Researcher: The target is the protein component of ribonuclease P from Flavobacteriaceae, and the binder is a nanobody.

Target: MTQDFPKPEKLKSRKLIGQLFAEGKSISRFPLRLVYMPVVLPPGIRFQVGVSASKRNFRKAVSRNRIKRLLREAYRLNKHILEEGHKGGYAFMLLYQHREMPDFEQVNRKMQQLLHLFLEKEAAAAGVKNTTDDV

Starting nanobody: QVQLVESGGGLVQAGGSLRLSCGASGTESFIVWQGWYRQASGKQRELVASIFDNGITFYADSVKGRFTISRDNAKNTVYLQMNSLKPEDTAVYYCKATLFSPDDDYRYWGQGTQVTVSS

Predicted complex (target, then binder):
Amino acid sequence: MTQDFPKPEKLKSRKLIGQLFAEGKSISRFPLRLVYMPVVLPPGIRFQVGVSASKRNFRKAVSRNRIKRLLREAYRLNKHILEEGHKGGYAFMLLYQHREMPDFEQVNRKMQQLLHLFLEKEAAAAGVKNTTDDV
Amino acid sequence: QVQLVESGGGLVQAGGSLRLSCGASGTESFIVWQGWYRQASGKQRELVASIFDNGITFYADSVKGRFTISRDNAKNTVYLQMNSLKPEDTAVYYCKATLFSPDDDYRYWGQGTQVTVSS
Repeated sequence: MTQDFPKPEKLKSRKLIGQLFAEGKSISRFPLRLVYMPVVLPPGIRFQVGVSASKRNFRKAVSRNRIKRLLREAYRLNKHILEEGHKGGYAFMLLYQHREMPDFEQVNRKMQQLLHLFLEKEAAAAGVKNTTDDV
Repeated sequence: QVQLVESGGGLVQAGGSLRLSCGASGTESFIVWQGWYRQASGKQRELVASIFDNGITFYADSVKGRFTISRDNAKNTVYLQMNSLKPEDTAVYYCKATLFSPDDDYRYWGQGTQVTVSS
């Protein structure tokens, strides 16, 4: 399992980003939020992931770029969580929604919690009750 | 109660311009995304332009280069500048907004404003 974040896994389509915010589902673990929807992706790609920092909360580009780097690093190190239970392609947008600059430990911890919550929500939405919860 | 109110529609000759406005009221939540849709008679509602909090925009191919979406955060208002209008741009134009709260997300539609482009 790699901890990379290669170009094919990066969400770049402006059309798809628009659809994602117009119609996608959202979950949060403050200060992080994940917006997601099922999509058809190229063969071998299960997730396309984007990151964002609010222009309203951080006017300086250097601050937003630092937050985006922290989000990408935390995603890269924790994306292995998504190998469990996922059934198809998804578009993800990871948002930072606080006015204070985070550190990596906080972002990393909340990323882990957020990705586990995604799996829980998607399992419930698929109507699959995990009868192996006690294992 | 959140309300989205569109304005700026009307009748215009082909080649002309209109500026639509969509003001949001009744919310303290941050609007993270807004889009303009249009629905021509007998057709499905379609997204023509949208703007995300980080400045990323989207335009449908049919309006690229002619329409510009922008946002004034201080007025909580989004705009659609429509230039070089064509008869096929005739439709009811709707504003849509996405707001996020800690435990939920909300999506709202405006009532629509008619745009009619005469040949």

Where is the site?

Modeller: It spans the target's helix from R14 to E23, with neighbouring strands and loops. Numbering is sequential along each chain, not by antibody convention. No binder here has been made or tested, so all structures and outcomes are computed.

Researcher: The first trial pairs W33Y with R107V. Binder W33, in CDR1, rests against target F21 and A22. R107, in CDR3, hydrogen-bonds to the target backbone at F21, A22 and G24. Is this predicted to improve on the start?

Modeller: No, it is a large step backward, with no reliable pose. Valine cannot make arginine's side-chain bonds, but either swap could be responsible.

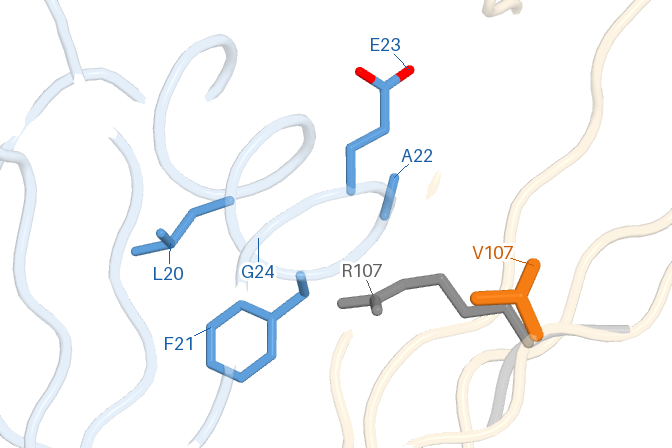
R107V on the earlier design's pose near target F21, A22 and G24, with the old side chain gray, the new orange and the target blue. In every panel, a dashed line is a polar contact in that particular model; only those that persist from model to model count as bonds in the text.

Researcher: Take W33F alone, at that F21 and A22 contact. It would impair recognition: true?

Modeller: True, as predicted. Phenylalanine keeps both contacts and adds target G18, but binder F100 and R107 each lose a contact. Tryptophan's larger ring probably seats the nanobody better.

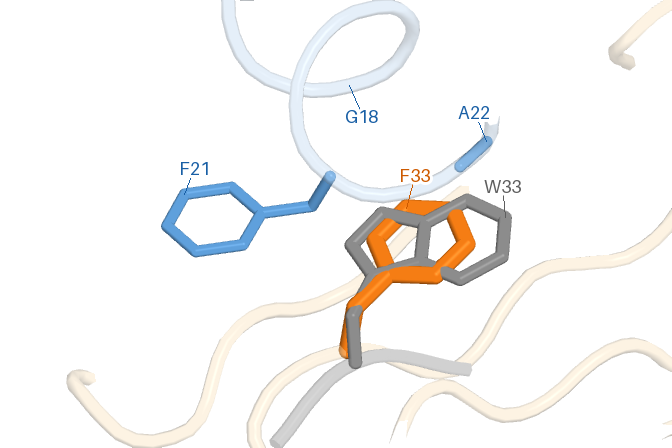
W33F beside target G18, F21 and A22.

Researcher: In CDR2, D53 hydrogen-bonds to target S54 and I56 leans on target R14. What do D53N and I56V do to predicted binding?

Modeller: Decline. Valine still meets R14, but asparagine loses the bond. Dropping a negative charge near target K55 and R56 may also hurt, though neither swap is isolated.

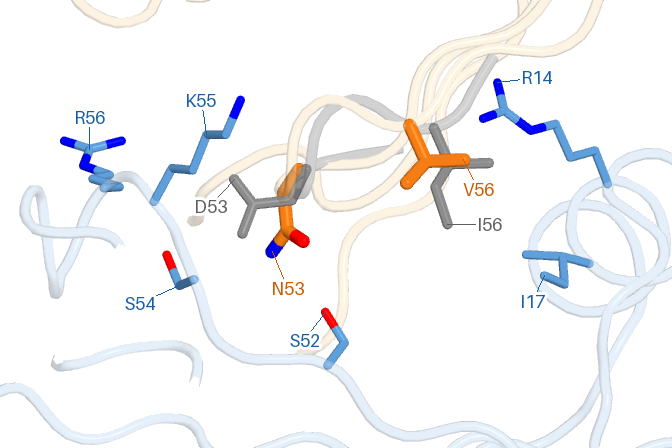
D53N and I56V with target R14, S54, K55 and R56.

Researcher: Also in CDR2, S50 grazes target G18, while F52 contacts target F21 and S52. What happens with S50G and F52Y?

Modeller: Predicted binding goes down. Tyrosine keeps F21 and reaches target L95, but binder T57 and T98 each lose a hydrogen bond. The added hydroxyl may crowd the patch, or glycine may loosen the strand.

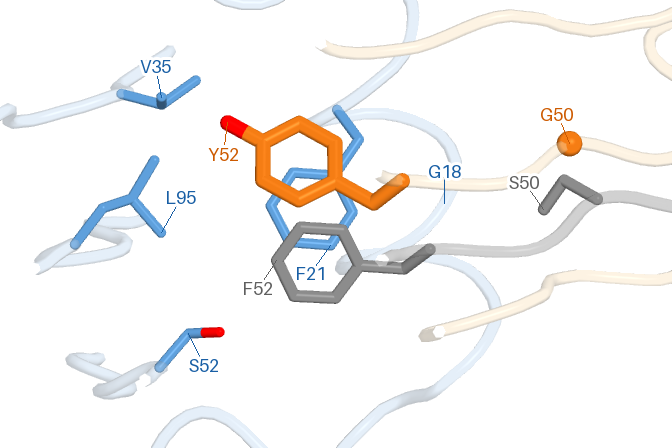
S50G and F52Y near target G18, F21 and L95.

Researcher: F58, in CDR2, lies against target R14 and K15. Is F58N likely to strengthen binding?

Modeller: No, it is predicted to weaken it. Asparagine bonds to R14's backbone but leaves K15, and binder T57 loses a hydrogen bond to R14. In this setting, the trade seems unfavorable.

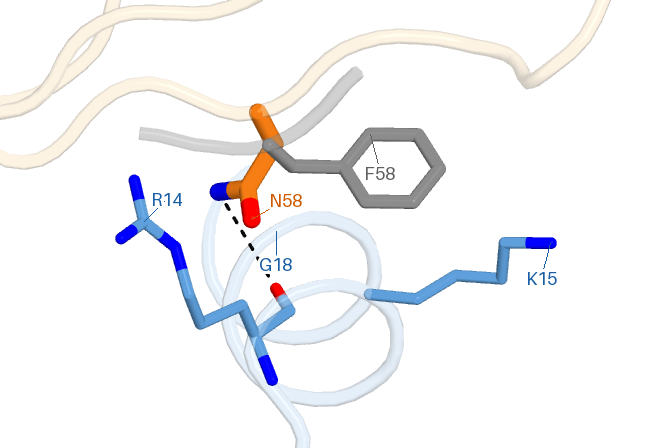
F58N beside target R14 and K15.

Researcher: Does combining W33F and F58N, which replace the rings on target F21 and A22 and on R14 and K15, improve on the start?

Modeller: No, the prediction is far worse, and no pose can be trusted. The two separate penalties appear to compound.

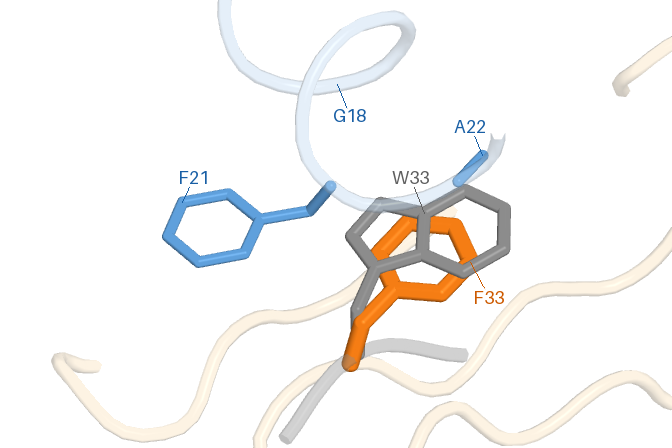
W33F with target G18, F21 and A22.

Researcher: Binder I56 touches target R14, and S101, in CDR3, bonds through its backbone to target R33. Would I56M with S101G impair recognition?

Modeller: No, predicted recognition improves, making this the current lead. Methionine adds target I17, and glycine keeps the backbone bond, though binder T57 loses its side-chain bond to R14. Longer hydrophobic reach or a freer loop could explain the gain.

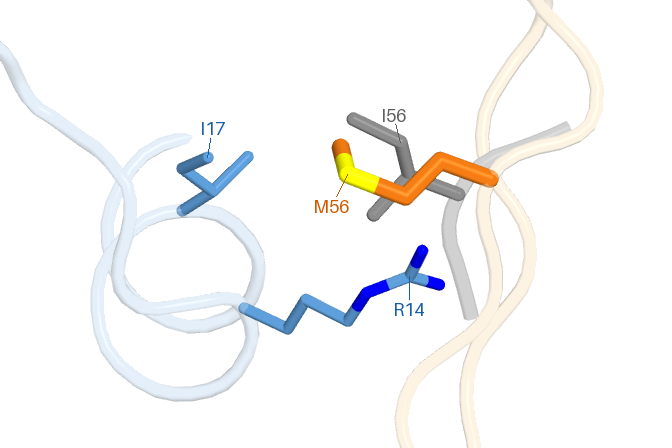
I56M against target R14 and I17.

Researcher: Binder F52 sits on target F21 and S52. A verdict on the predicted effect of F52L?

Modeller: Improvement, so it joins the current lead. Leucine keeps only F21. The contacts don't explain the gain, though a somewhat smaller hydrophobic group may fit more comfortably.

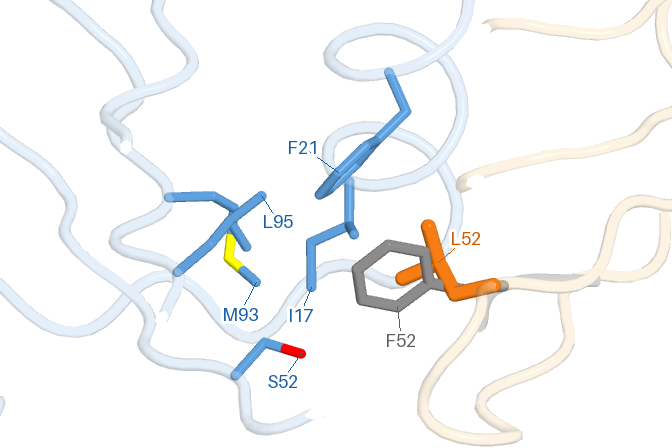
F52L among target I17, F21, S52 and L95.

Researcher: In the current lead, D105 in CDR3 hydrogen-bonds to target S26 and forms a salt bridge with target R33. F58 still contacts target R14 and K15. What happens with F58N and D105S?

Modeller: Predicted binding goes up, and both carry forward. Serine gives up those bonds, but binder P102 gains a backbone bond to target S28, and asparagine bonds to R14's backbone. F58N hurt earlier, so D105S may compensate, or the context may matter: the T57 bond it cost then is already gone.

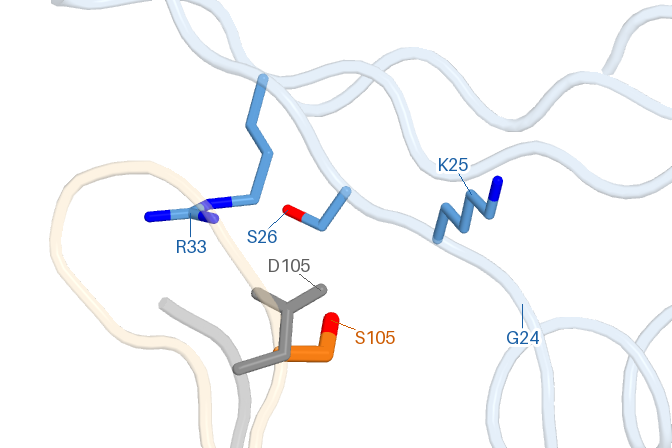
D105S near target G24, S26 and R33.

Researcher: T98, in CDR3, hydrogen-bonds to the backbone of target F21. Is T98L likely to strengthen binding?

Modeller: No, weaker binding is expected. Leucine touches F21 but has no hydroxyl for that bond. Binder F100 loses F21, and N58 and P102 lose bonds, suggesting threonine helps position the wider interface.

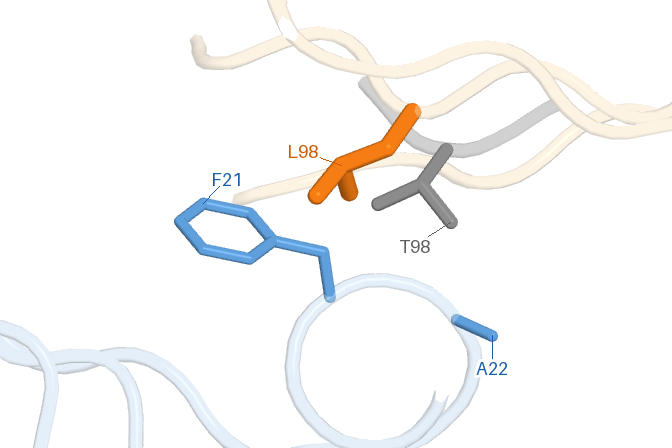
T98L beside target F21 and A22.

Researcher: Binder S105 only brushes target G24 and S26, while R107 bonds to the target backbone at F21, A22 and G24. Are S105R and R107Y a predicted improvement?

Modeller: No, a large setback. The new arginine bonds to G24's backbone, but tyrosine hardly reaches A22, and binder K96 and T98 lose their bonds to the helix. An arginine at 105 apparently cannot stand in for R107.

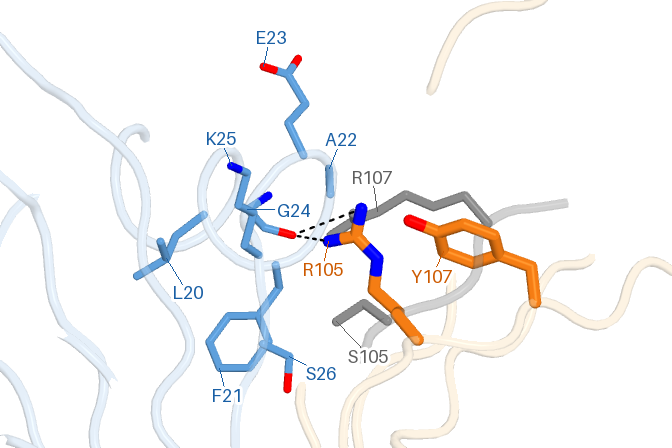
S105R and R107Y along target F21, A22, G24 and S26.

Researcher: V32, in CDR1, touches target F21, and binder T98 bonds to its backbone. V32I with T98I would impair recognition: true?

Modeller: True in the prediction. I32 keeps F21, while I98 rests on target A22 without a hydrogen bond. Binder K96 and R107 each lose a bond too. This resembles T98L, though V32I may contribute.

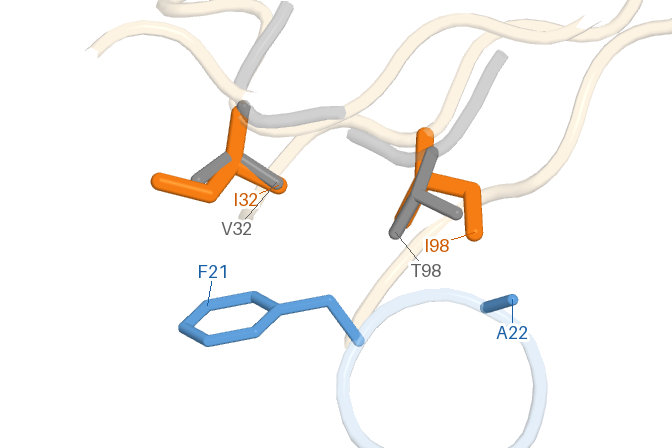
V32I and T98I beside target F21 and A22.

Researcher: Binder G101 has its backbone bond to target R33, and R107 its bonds to the helix end. A verdict on G101A with R107L?

Modeller: Decline, and a large one, as modelled. Alanine keeps the backbone bond, but leucine scarcely meets target A22. Losing arginine's hydrogen-bond donors is the likelier cause.

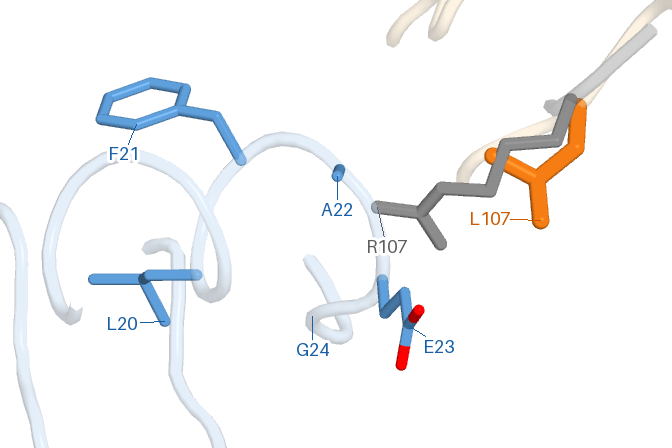
R107L near target F21, A22, E23 and G24.

Researcher: What happens with G101K, at the same R33 bond, plus D104E, where the CDR3 aspartate only skims target S26 and R33?

Modeller: Predicted binding falls, although both positions keep their contacts, so the cause is unclear. Lysine may be unwelcome beside positively charged R33.

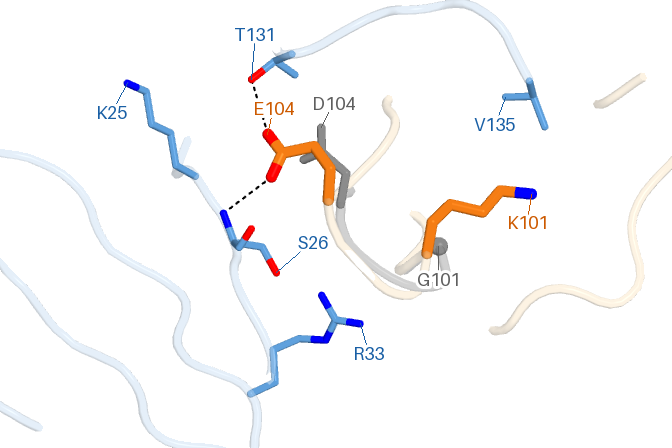
D104E and G101K near target K25, S26 and R33.

Researcher: E28, in CDR1, has no lasting target contact. Is E28D likely to strengthen binding?

Modeller: No, it is predicted to be about neutral, and the current lead stays. Aspartate keeps the charge and also stays clear of the target.

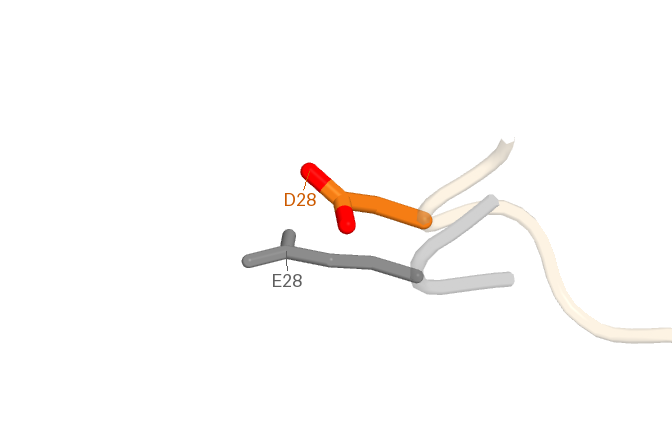
E28D, with no target residue close enough to draw.

Researcher: Binder L52 contacts target F21, and D104 skims target S26 and R33. Are L52A and D104A predicted to beat the current lead?

Modeller: No, a step backward. A52 still touches F21, but binder F100 loses it, and K96 and R107 each lose a bond to the helix. Alanine may underfill position 52, though removing D104's charge could also matter.

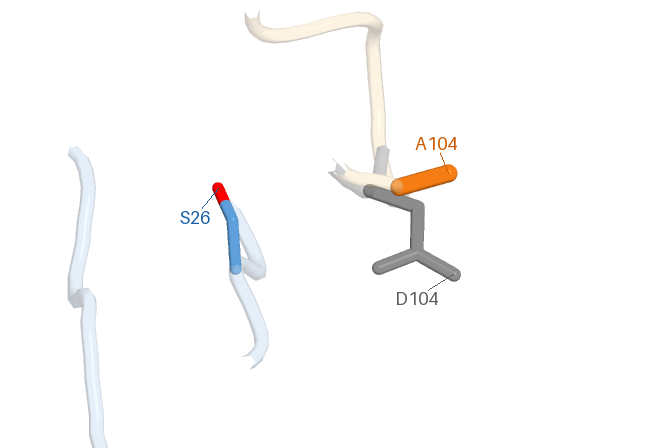
D104A beside target S26.

Researcher: In CDR1, F30 lies on target R56, and W33 on target F21 and A22. Would F30A with W33V impair recognition?

Modeller: Yes, severely, by prediction. Alanine nearly lets go of R56, valine loses A22, and binder T98 and R107 lose their bonds to F21. Removing both rings probably takes away too much support.

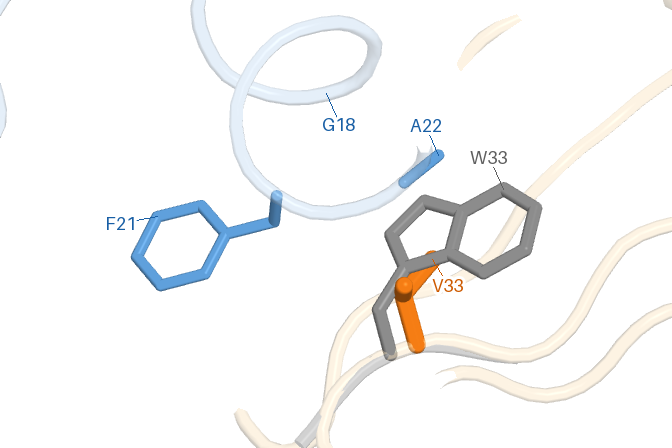
W33V beside target G18, F21 and A22.

Researcher: Which design is best overall?

Modeller: The one carrying F52L, I56M, F58N, S101G and D105S. It is predicted to bind far better than the start, with a confidently modelled interface.

Final nanobody: QVQLVESGGGLVQAGGSLRLSCGASGTESFIVWQGWYRQASGKQRELVASILDNGMTNYADSVKGRFTISRDNAKNTVYLQMNSLKPEDTAVYYCKATLFGPDDSYRYWGQGTQVTVSS

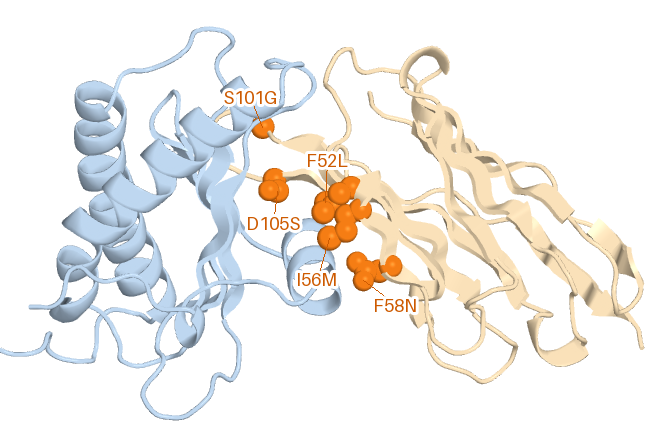
The final complex, with the target pale blue, the binder pale orange and the changed side chains as orange spheres.

Researcher: What does this target want from a binder?

Modeller: The predictions favor hydrophobic side chains around target F21: binder V32, W33, L52 and F100, with F100 also reaching target R33, V35 and L95. Tryptophan suits position 33, and medium-sized leucine suits 52.

They also favor hydrogen-bond donors for the target backbone at the helix end, supplied by binder K96, T98 and R107. Every variant lacking R107 fares far worse, although each includes a second swap.

At the edges, binder M56 and N58 meet target R14, F30 covers target R56, and the backbone of G101 and P102 bonds to target R33 and S28. Glycine at 101 and serine at 105 are favored as parts of pairs, and N58 only alongside other changes.

The predictions argue against shrinking W33, making T98 hydrophobic, replacing R107, or giving up rings at both 33 and 58.